# Fitting a helical minibinder to a HicB-like antitoxin

The chemical problem at this site was to cover exposed aromatic and aliphatic side chains that lay among many aspartates and glutamates. Burying nonpolar surface is usually favorable, whereas stripping water from a carboxylate is costly unless a partner replaces it. The target was a HicB-like antitoxin domain-containing protein from Treponema, possibly just one domain of it, and the binder was a helical miniprotein of 63 residues. All structures and binding effects described here were computed, and none was measured.

Target sequence: MKVIYPAIFHAEDGGFWVEFPDLPGCFTQGDTESEAYANAVETMELFLQDDYTIDTLPTVSAANKIKTDKNSFVSLVCGEFKVNEKAVKKTLTIPFWLNIQAEKAGVNFSQTLQDALCKKLNVVV

Starting binder: RRSRNRELVERMARRLRRVFRRLSRRRRRRVRLALRQVYRYLRRGDDEAAEEEFDRIMAEALQ

Folding the sequences together gives this model.
């Protein structure tokens, strides 16, 4: 599952240090912007994977509401959050007419349900 | 709380950058993995343990 958090990149002494307003204690650095961004992705993934579950992920702040100064900027950091992918059976019913149409079209019910749930939950896969 | 935590994190990040400049890629990777414990302490609000662990990691990395 992809997750996105804003990070503040602070330019100083020919390099950068990085903090995440929504992830207290999550920090990294880099000697270039590209290095700092790559480190931010890896660090965010490590930070989230240790003690968080999908239902305890911190709320994401709006990037445009994060306060910066002349020596800092905000960038969106996109990383992976691993979820338990063990399949679970669900027994459901749908209207007869809908089932007939879905079968005619060759619909994958499981995939369609997963896509709809991810959209409803605002999860990007 | 936020102001104090930010100042600690800023000092750590600044120190880490100076140390990383002296390290090979292999040592950088080892340090990055070791920093997971520092992040755990910071997440839990144990700033003193975080700072102690961070200082130990930095000192070992330079040996």
């Amino acid at each position: 599952m992809k997750v996105i958090y804003p990070a503040i990149f602070h330019a100083e002494d020919g390099g950068f240090w990085v903090e995440f307003p929504d992830l207290p204690g999550c920090f990294t650095q880099g000697d270039t912007e590209s290095e700092a961004y790559a480190n931010a992705v890896e660090t965010m993934e490590l930070f989230l994977q240790d003690d968080y579950t999908i239902d305890t992920l911190p709320t994401v702040s709006a990037a445009n509401k994060i306060k910066t100064d002349k020596n800092s900027f905000v960038s969106l950091v996109c990383g992976e959050f691993k979820v338990n992918e063990k399949a679970v059976k669900k027994t459901l019913t749908i209207p007869f007419w809908l089932n007939i149409q879905a079968e005619k079209a060759g619909v994958n019910f499981s995939q369609t349900l997963q896509d709809a749930l991810c959209k409803k939950l605002n999860v990007v896969v | 709380r936020r102001s104090r935590n930010r100042e600690l994190v800023e000092r750590m990040a600044r120190r880490l950058r100076r140390v990383f400049r002296r390290l090979s890629r292999r040592r950088r990777r080892r340090v990055r993995l070791a920093l997971r414990q520092v992040y755990r302490y910071l997440r839990r609000g144990d700033d003193e343990a975080a700072e102690e662990e961070f200082d130990r990691i930095m000192a070992e990395a330079l040996q």

In the starting model, binder helix 1 lay across the target strands carrying W17, F27 and Q29. Helix 2 ran along the target helix bearing E42, L46 and F47 and reached the loop at D50 and D51, while helix 3 contributed F54. Each mutant was made from the baseline, meaning the best design up to that point, and compared with it. All mutations were in the binder.

## Around target F27 and the neighboring helix

M12R/L42P was far less likely to bind, by the model. Binder M12 and L42 had both rested against target F27, with L42 also meeting G25, and the mutant could not be placed reliably on the target. Arginine brought a charge to a nonpolar contact, and proline probably disrupted helix 2, so either could have been responsible.

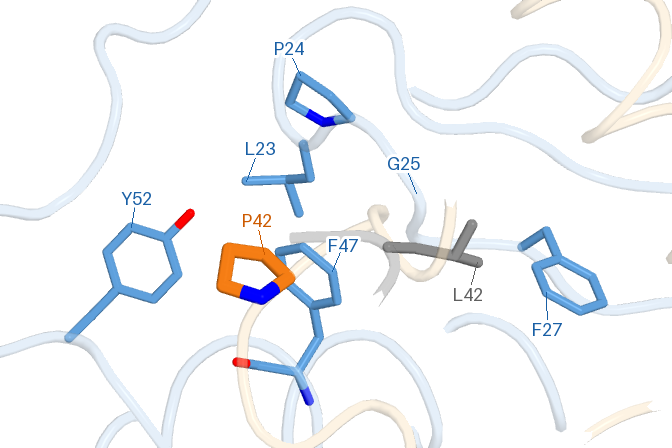
L42P near target G25 and F27, with the mutant laid onto the earlier pose, the old side chain in gray, the new one in orange and target residues in blue. Each close-up shows one of several predicted models, with close polar atoms joined by dashes; the text counts only contacts that most of the models share.

R32Y ranked about level with the baseline and was not kept. The arginine had formed a hydrogen bond to target N39 and a salt bridge to E42. Tyrosine lay against N39 and hydrogen-bonded to both it and target T28, while binder R29 took over the pairing with E42. The gains plausibly balanced the losses.

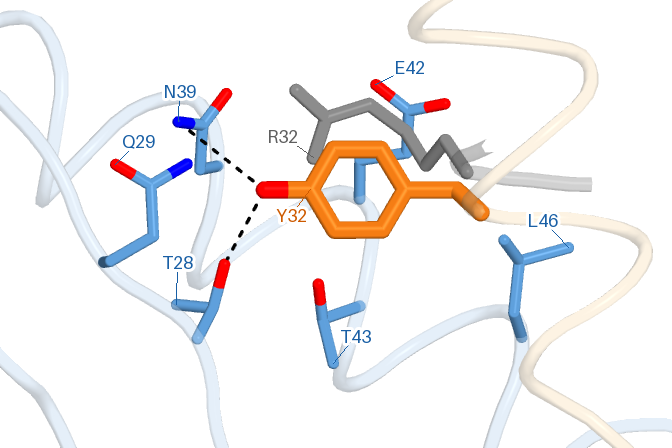
R32Y with target T28, N39 and E42.

L42W was predicted to be very harmful. Leucine had fitted against target G25 and F27, but with tryptophan no dependable complex emerged. This single mutation suggested that hydrophobicity alone was insufficient here, and that the space was too tight for a large, rigid ring.

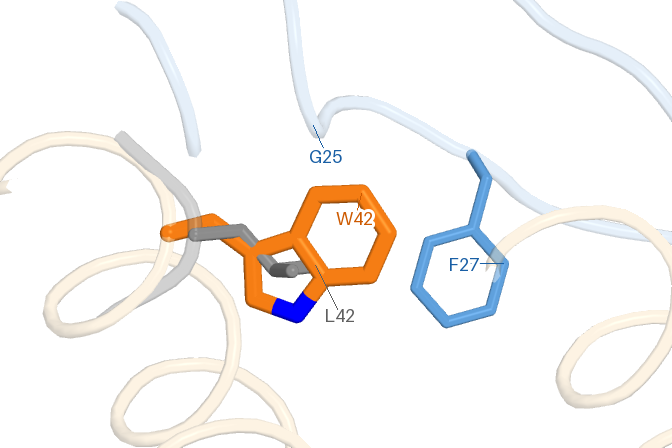
L42W laid onto the earlier pose beside target G25 and F27.

N5H/V9I was predicted to be harmless, though it offered no gain and was dropped. On helix 1, isoleucine preserved valine's contact with target F27, apparently finding room for its extra carbon. Binder N5, in the opening loop, had only grazed target P24 and G25, and histidine merely brushed G25.

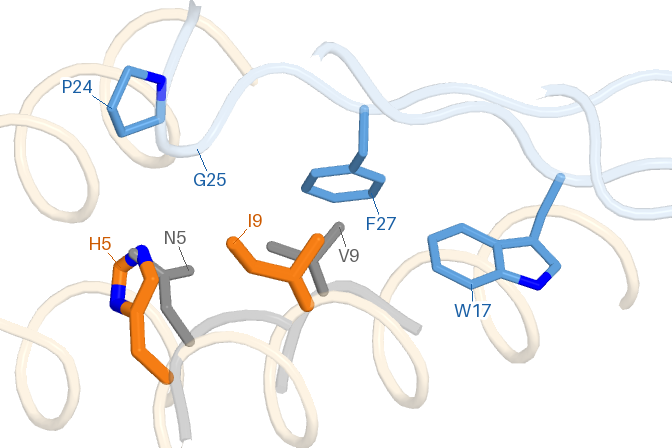
V9I and N5H with target W17, P24, G25 and F27.

A13L/F54A ranked far lower. Binder A13 had nestled against target W17 and F27, and binder F54 had reached F27 from helix 3. The mutant had no trustworthy docked arrangement. Leucine may have crowded the target's rings while alanine left a cavity, but the two effects were not separated.

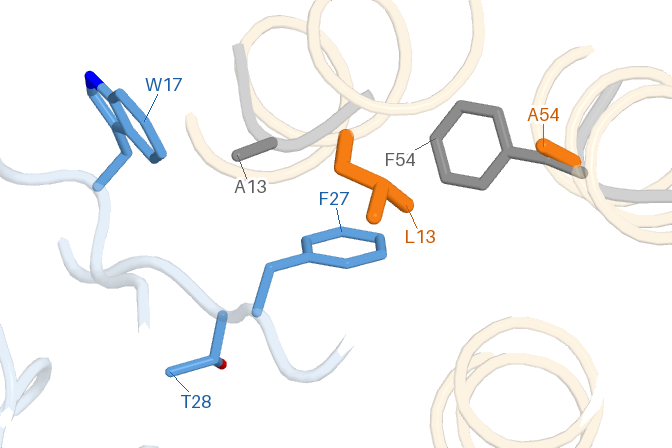
A13L and F54A laid onto the earlier pose near target W17, F27 and T28.

## The acidic rim and the binder's opening loop

With R28L, the design was less likely to bind, by the model. This helix 2 arginine had only skimmed target E35, and leucine made no lasting target contact. A salt bridge from binder R44 to target D51 also vanished, but it had vanished in neutral mutants too. The contacts therefore explained little, although lost long-range attraction to the acidic surface was a possibility.

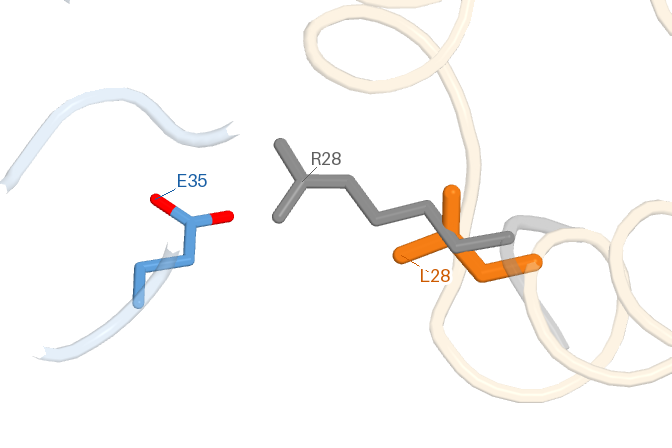
R28L beside target E35.

R14L/R43Q left the ranking essentially unchanged, and the baseline stood. On helix 1, position 14 traded a salt bridge with target E12 for nonpolar contact with E12 and W17. On helix 2, glutamine retained R43's contact with target F47 and the hydrogen bond to its backbone, but gave up Y52 and the D51 salt bridge. Binder R17 also lost touch with target D13. Both mutations might have been neutral, or one might have offset the other.

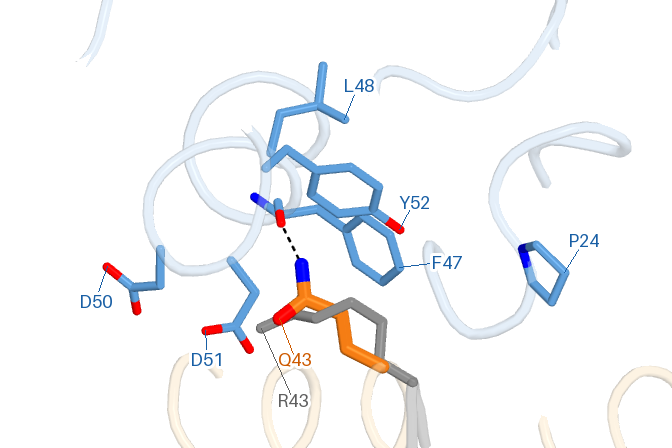
R43Q with target F47, D51 and Y52.

E10R was predicted to be helpful and became the new baseline. The glutamate on helix 1 had leaned on target W17 while holding its negative charge close to target E12. Arginine kept the W17 contact and formed a salt bridge with E12. Turning repulsion into attraction was the likely reason, and it evidently outweighed the loss of binder R44's bridge to target D51 and of some contact between binder R17 and target D13.

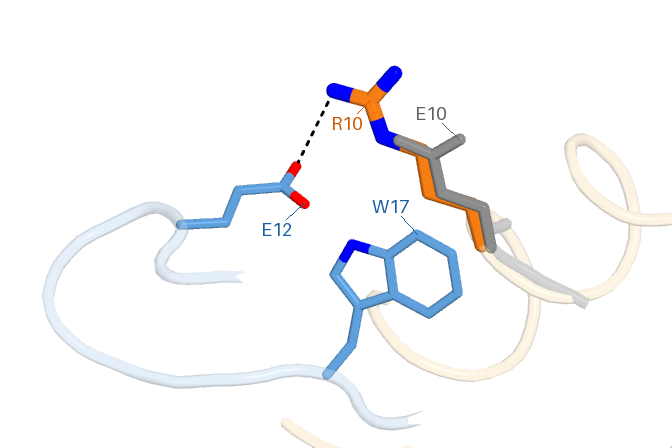
E10R with target E12 and W17.

Adding N5T made no real difference to the ranking, so asparagine stayed. It had made only glancing contact with target G25, and threonine made none that persisted. Together with the earlier histidine, this suggested that the loop position contributed little.

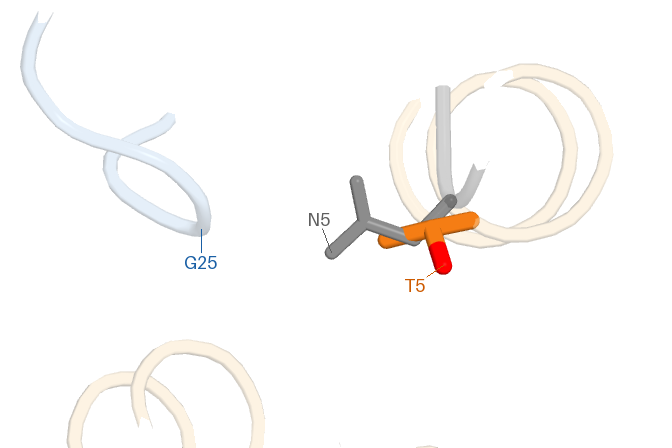
N5T near target G25.

## The strand face and the loop at target D51

R17K/Y39H was predicted to be severely harmful. Binder R17 had hydrogen-bonded to the backbone of target E12 and D13, lain along G15 and Q29, and paired with D31. Binder Y39 had contacted target F27, T43 and F47 and hydrogen-bonded to the F27 backbone. The model found no convincing placement for the mutant. Lysine lacks arginine's broad array of hydrogen-bond donors and histidine lacks tyrosine's reach, so either seemingly conservative swap could have done the damage.

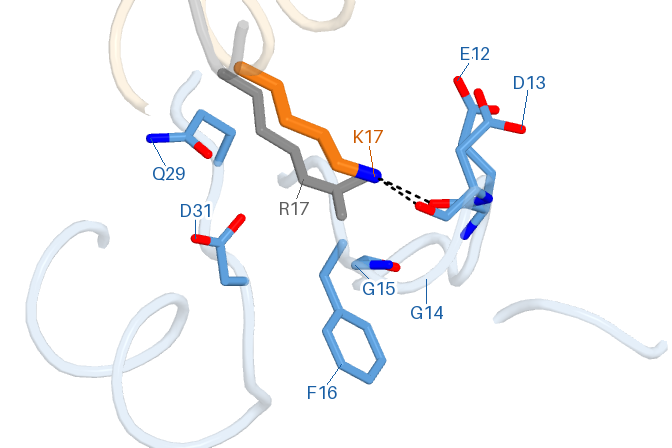
R17K with target E12, D13, G15, Q29 and D31.

A13S/L42F ranked much lower than the baseline. Serine still touched target W17 but lost alanine's contact with F27, whereas phenylalanine met target G25 and F27 just as leucine had. Binder R40 also lost its salt bridge to target D50. A hydroxyl in a nonpolar spot, extra bulk at position 42, or both may have spoiled the fit.

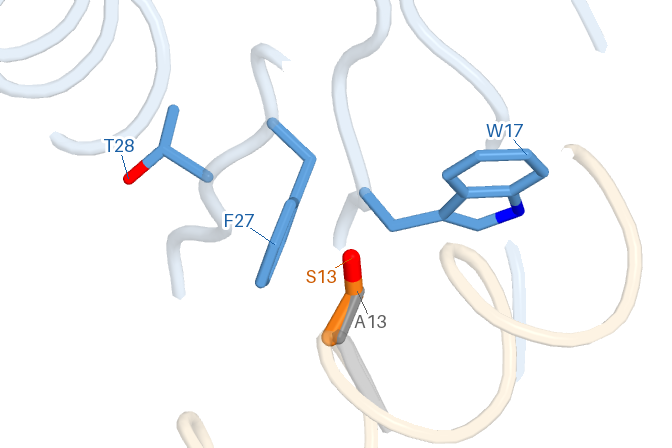
A13S with target W17, F27 and T28.

By the model, R43I made binding far less likely. Arginine had stretched along target F47, D51 and Y52 and formed a salt bridge with D51. Isoleucine still touched F47 and D51 but lost Y52 and the charge pairing. Binder R40's bridge to target D50 went too, although binder V9 gained contact with target G25. Since glutamine had been tolerated in an earlier double mutant, the trouble may have been a short, branched, nonpolar group beside a carboxylate, more than the missing charge alone.

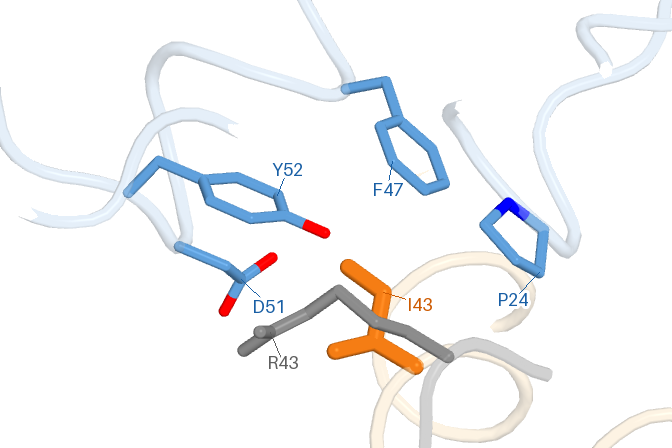
R43I with target F47, D51 and Y52.

R10S/R43Y fell far below the baseline in rank. Serine at position 10 remained against target W17 but could not bridge to E12. Tyrosine at position 43 only grazed target P24, F47 and Y52, and the D51 bridge was gone. Losing charge pairs on both helices was a plausible cause, though each mutation's share was unknown.

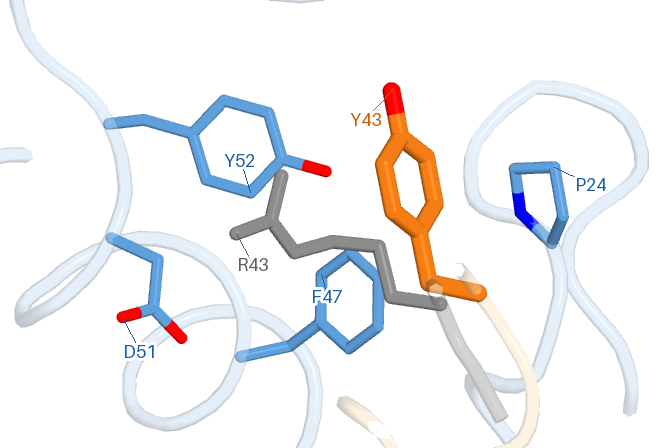
R43Y with target P24, F47, D51 and Y52.

R17W was much less likely to bind, by the model. Arginine's hydrogen bonds to the backbone of target E12 and D13 and its salt bridge with D31 gave way to a complex too uncertain to interpret. Tryptophan is bulky and uncharged, and probably could not span those partners. Along with the lysine-containing mutant, this pointed toward a need for arginine's particular shape and donors.

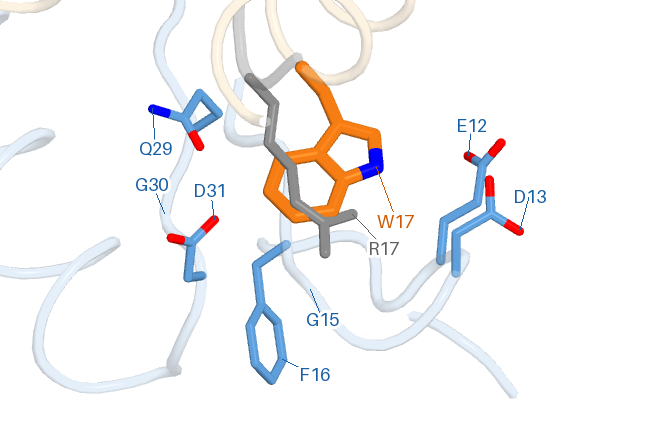
R17W with target E12, D13, Q29 and D31.

## The loop at target P24 and the helix at target E42

R4Y ranked higher and was carried forward alongside E10R. Arginine in the binder's opening loop had found no stable partner on the target. Tyrosine hydrogen-bonded to target E19 and laid its ring against P24 and G25, while binder L33 gained contact with target L46. The benefit probably came from extending the interface, since proline and glycine offer a ring a good surface and a carboxylate readily accepts a hydrogen bond from its hydroxyl.

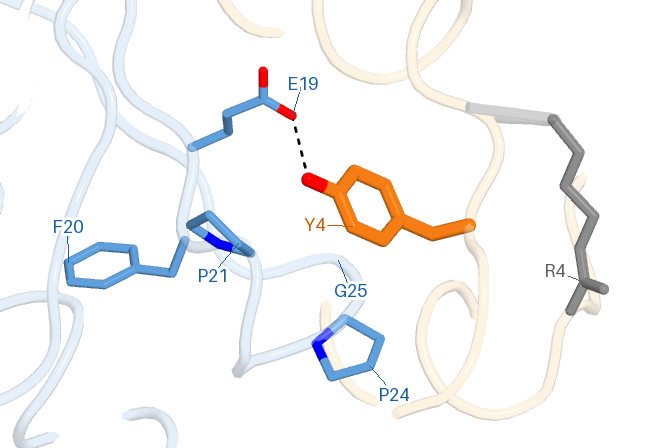
R4Y with target E19, P24 and G25, the old binder laid onto the new pose.

R14L/R32M was predicted to help, and both mutations were kept. Binder R14, which in this baseline paired with target D13, became a leucine lying against E12 and W17. Position 32 gave up its hydrogen bond to target N39 and its salt bridge with E42, and methionine settled against E42 and T43. Binder V9 lost contact with target W17, and binder R40 lost its bridge to target D50. Added nonpolar burial may have been worth more than exposed salt bridges, which compete with water. Neither mutation was tried alone, so the credit belonged to the pair.

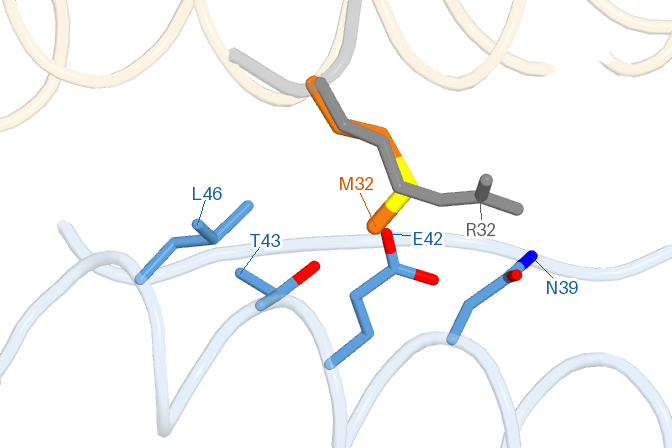
R32M with target N39, E42, T43 and L46.

## The whole interface

The best design was R4Y/E10R/R14L/R32M. It ranked far higher than the starting binder, and its interface was predicted with confidence.

Final binder: RRSYNRELVRRMALRLRRVFRRLSRRRRRRVMLALRQVYRYLRRGDDEAAEEEFDRIMAEALQ

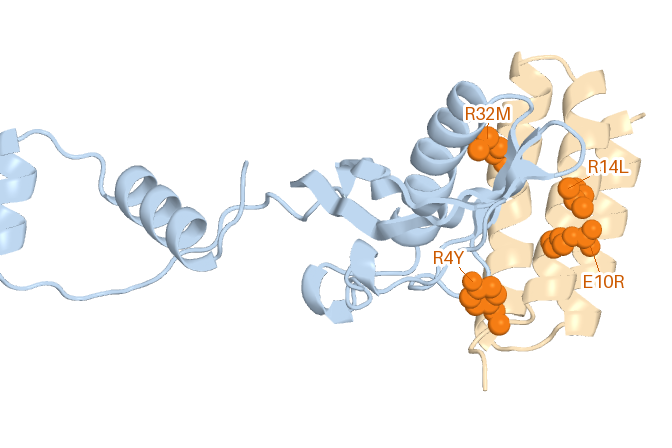
The final complex, with the target in pale blue, the binder in pale orange and the side chains of R4Y, E10R, R14L and R32M as orange spheres.

The predictions favored a snug nonpolar center, with binder V9, M12, A13, Y39, L42 and F54 gathered around target F27. Leucine appeared to be the appropriate size at position 42. Alanine at 13 and tyrosine at 39 also looked worth preserving, although that evidence came from double mutants. Around the center, the model preferred a hydrogen-bonding aromatic at position 4 and, as a pair, nonpolar side chains at 14 and 32.

On the rim, the predictions favored arginines at binder positions 10, 17, 28 and 43, facing target E12, D31, E35 and D51 respectively, with flexible, polar glutamine a possible alternative at 43. They argued against an acid next to target E12, added bulk or polarity in the center, proline within helix 2, and hydrophobic replacements for the arginines at 17, 28 and 43.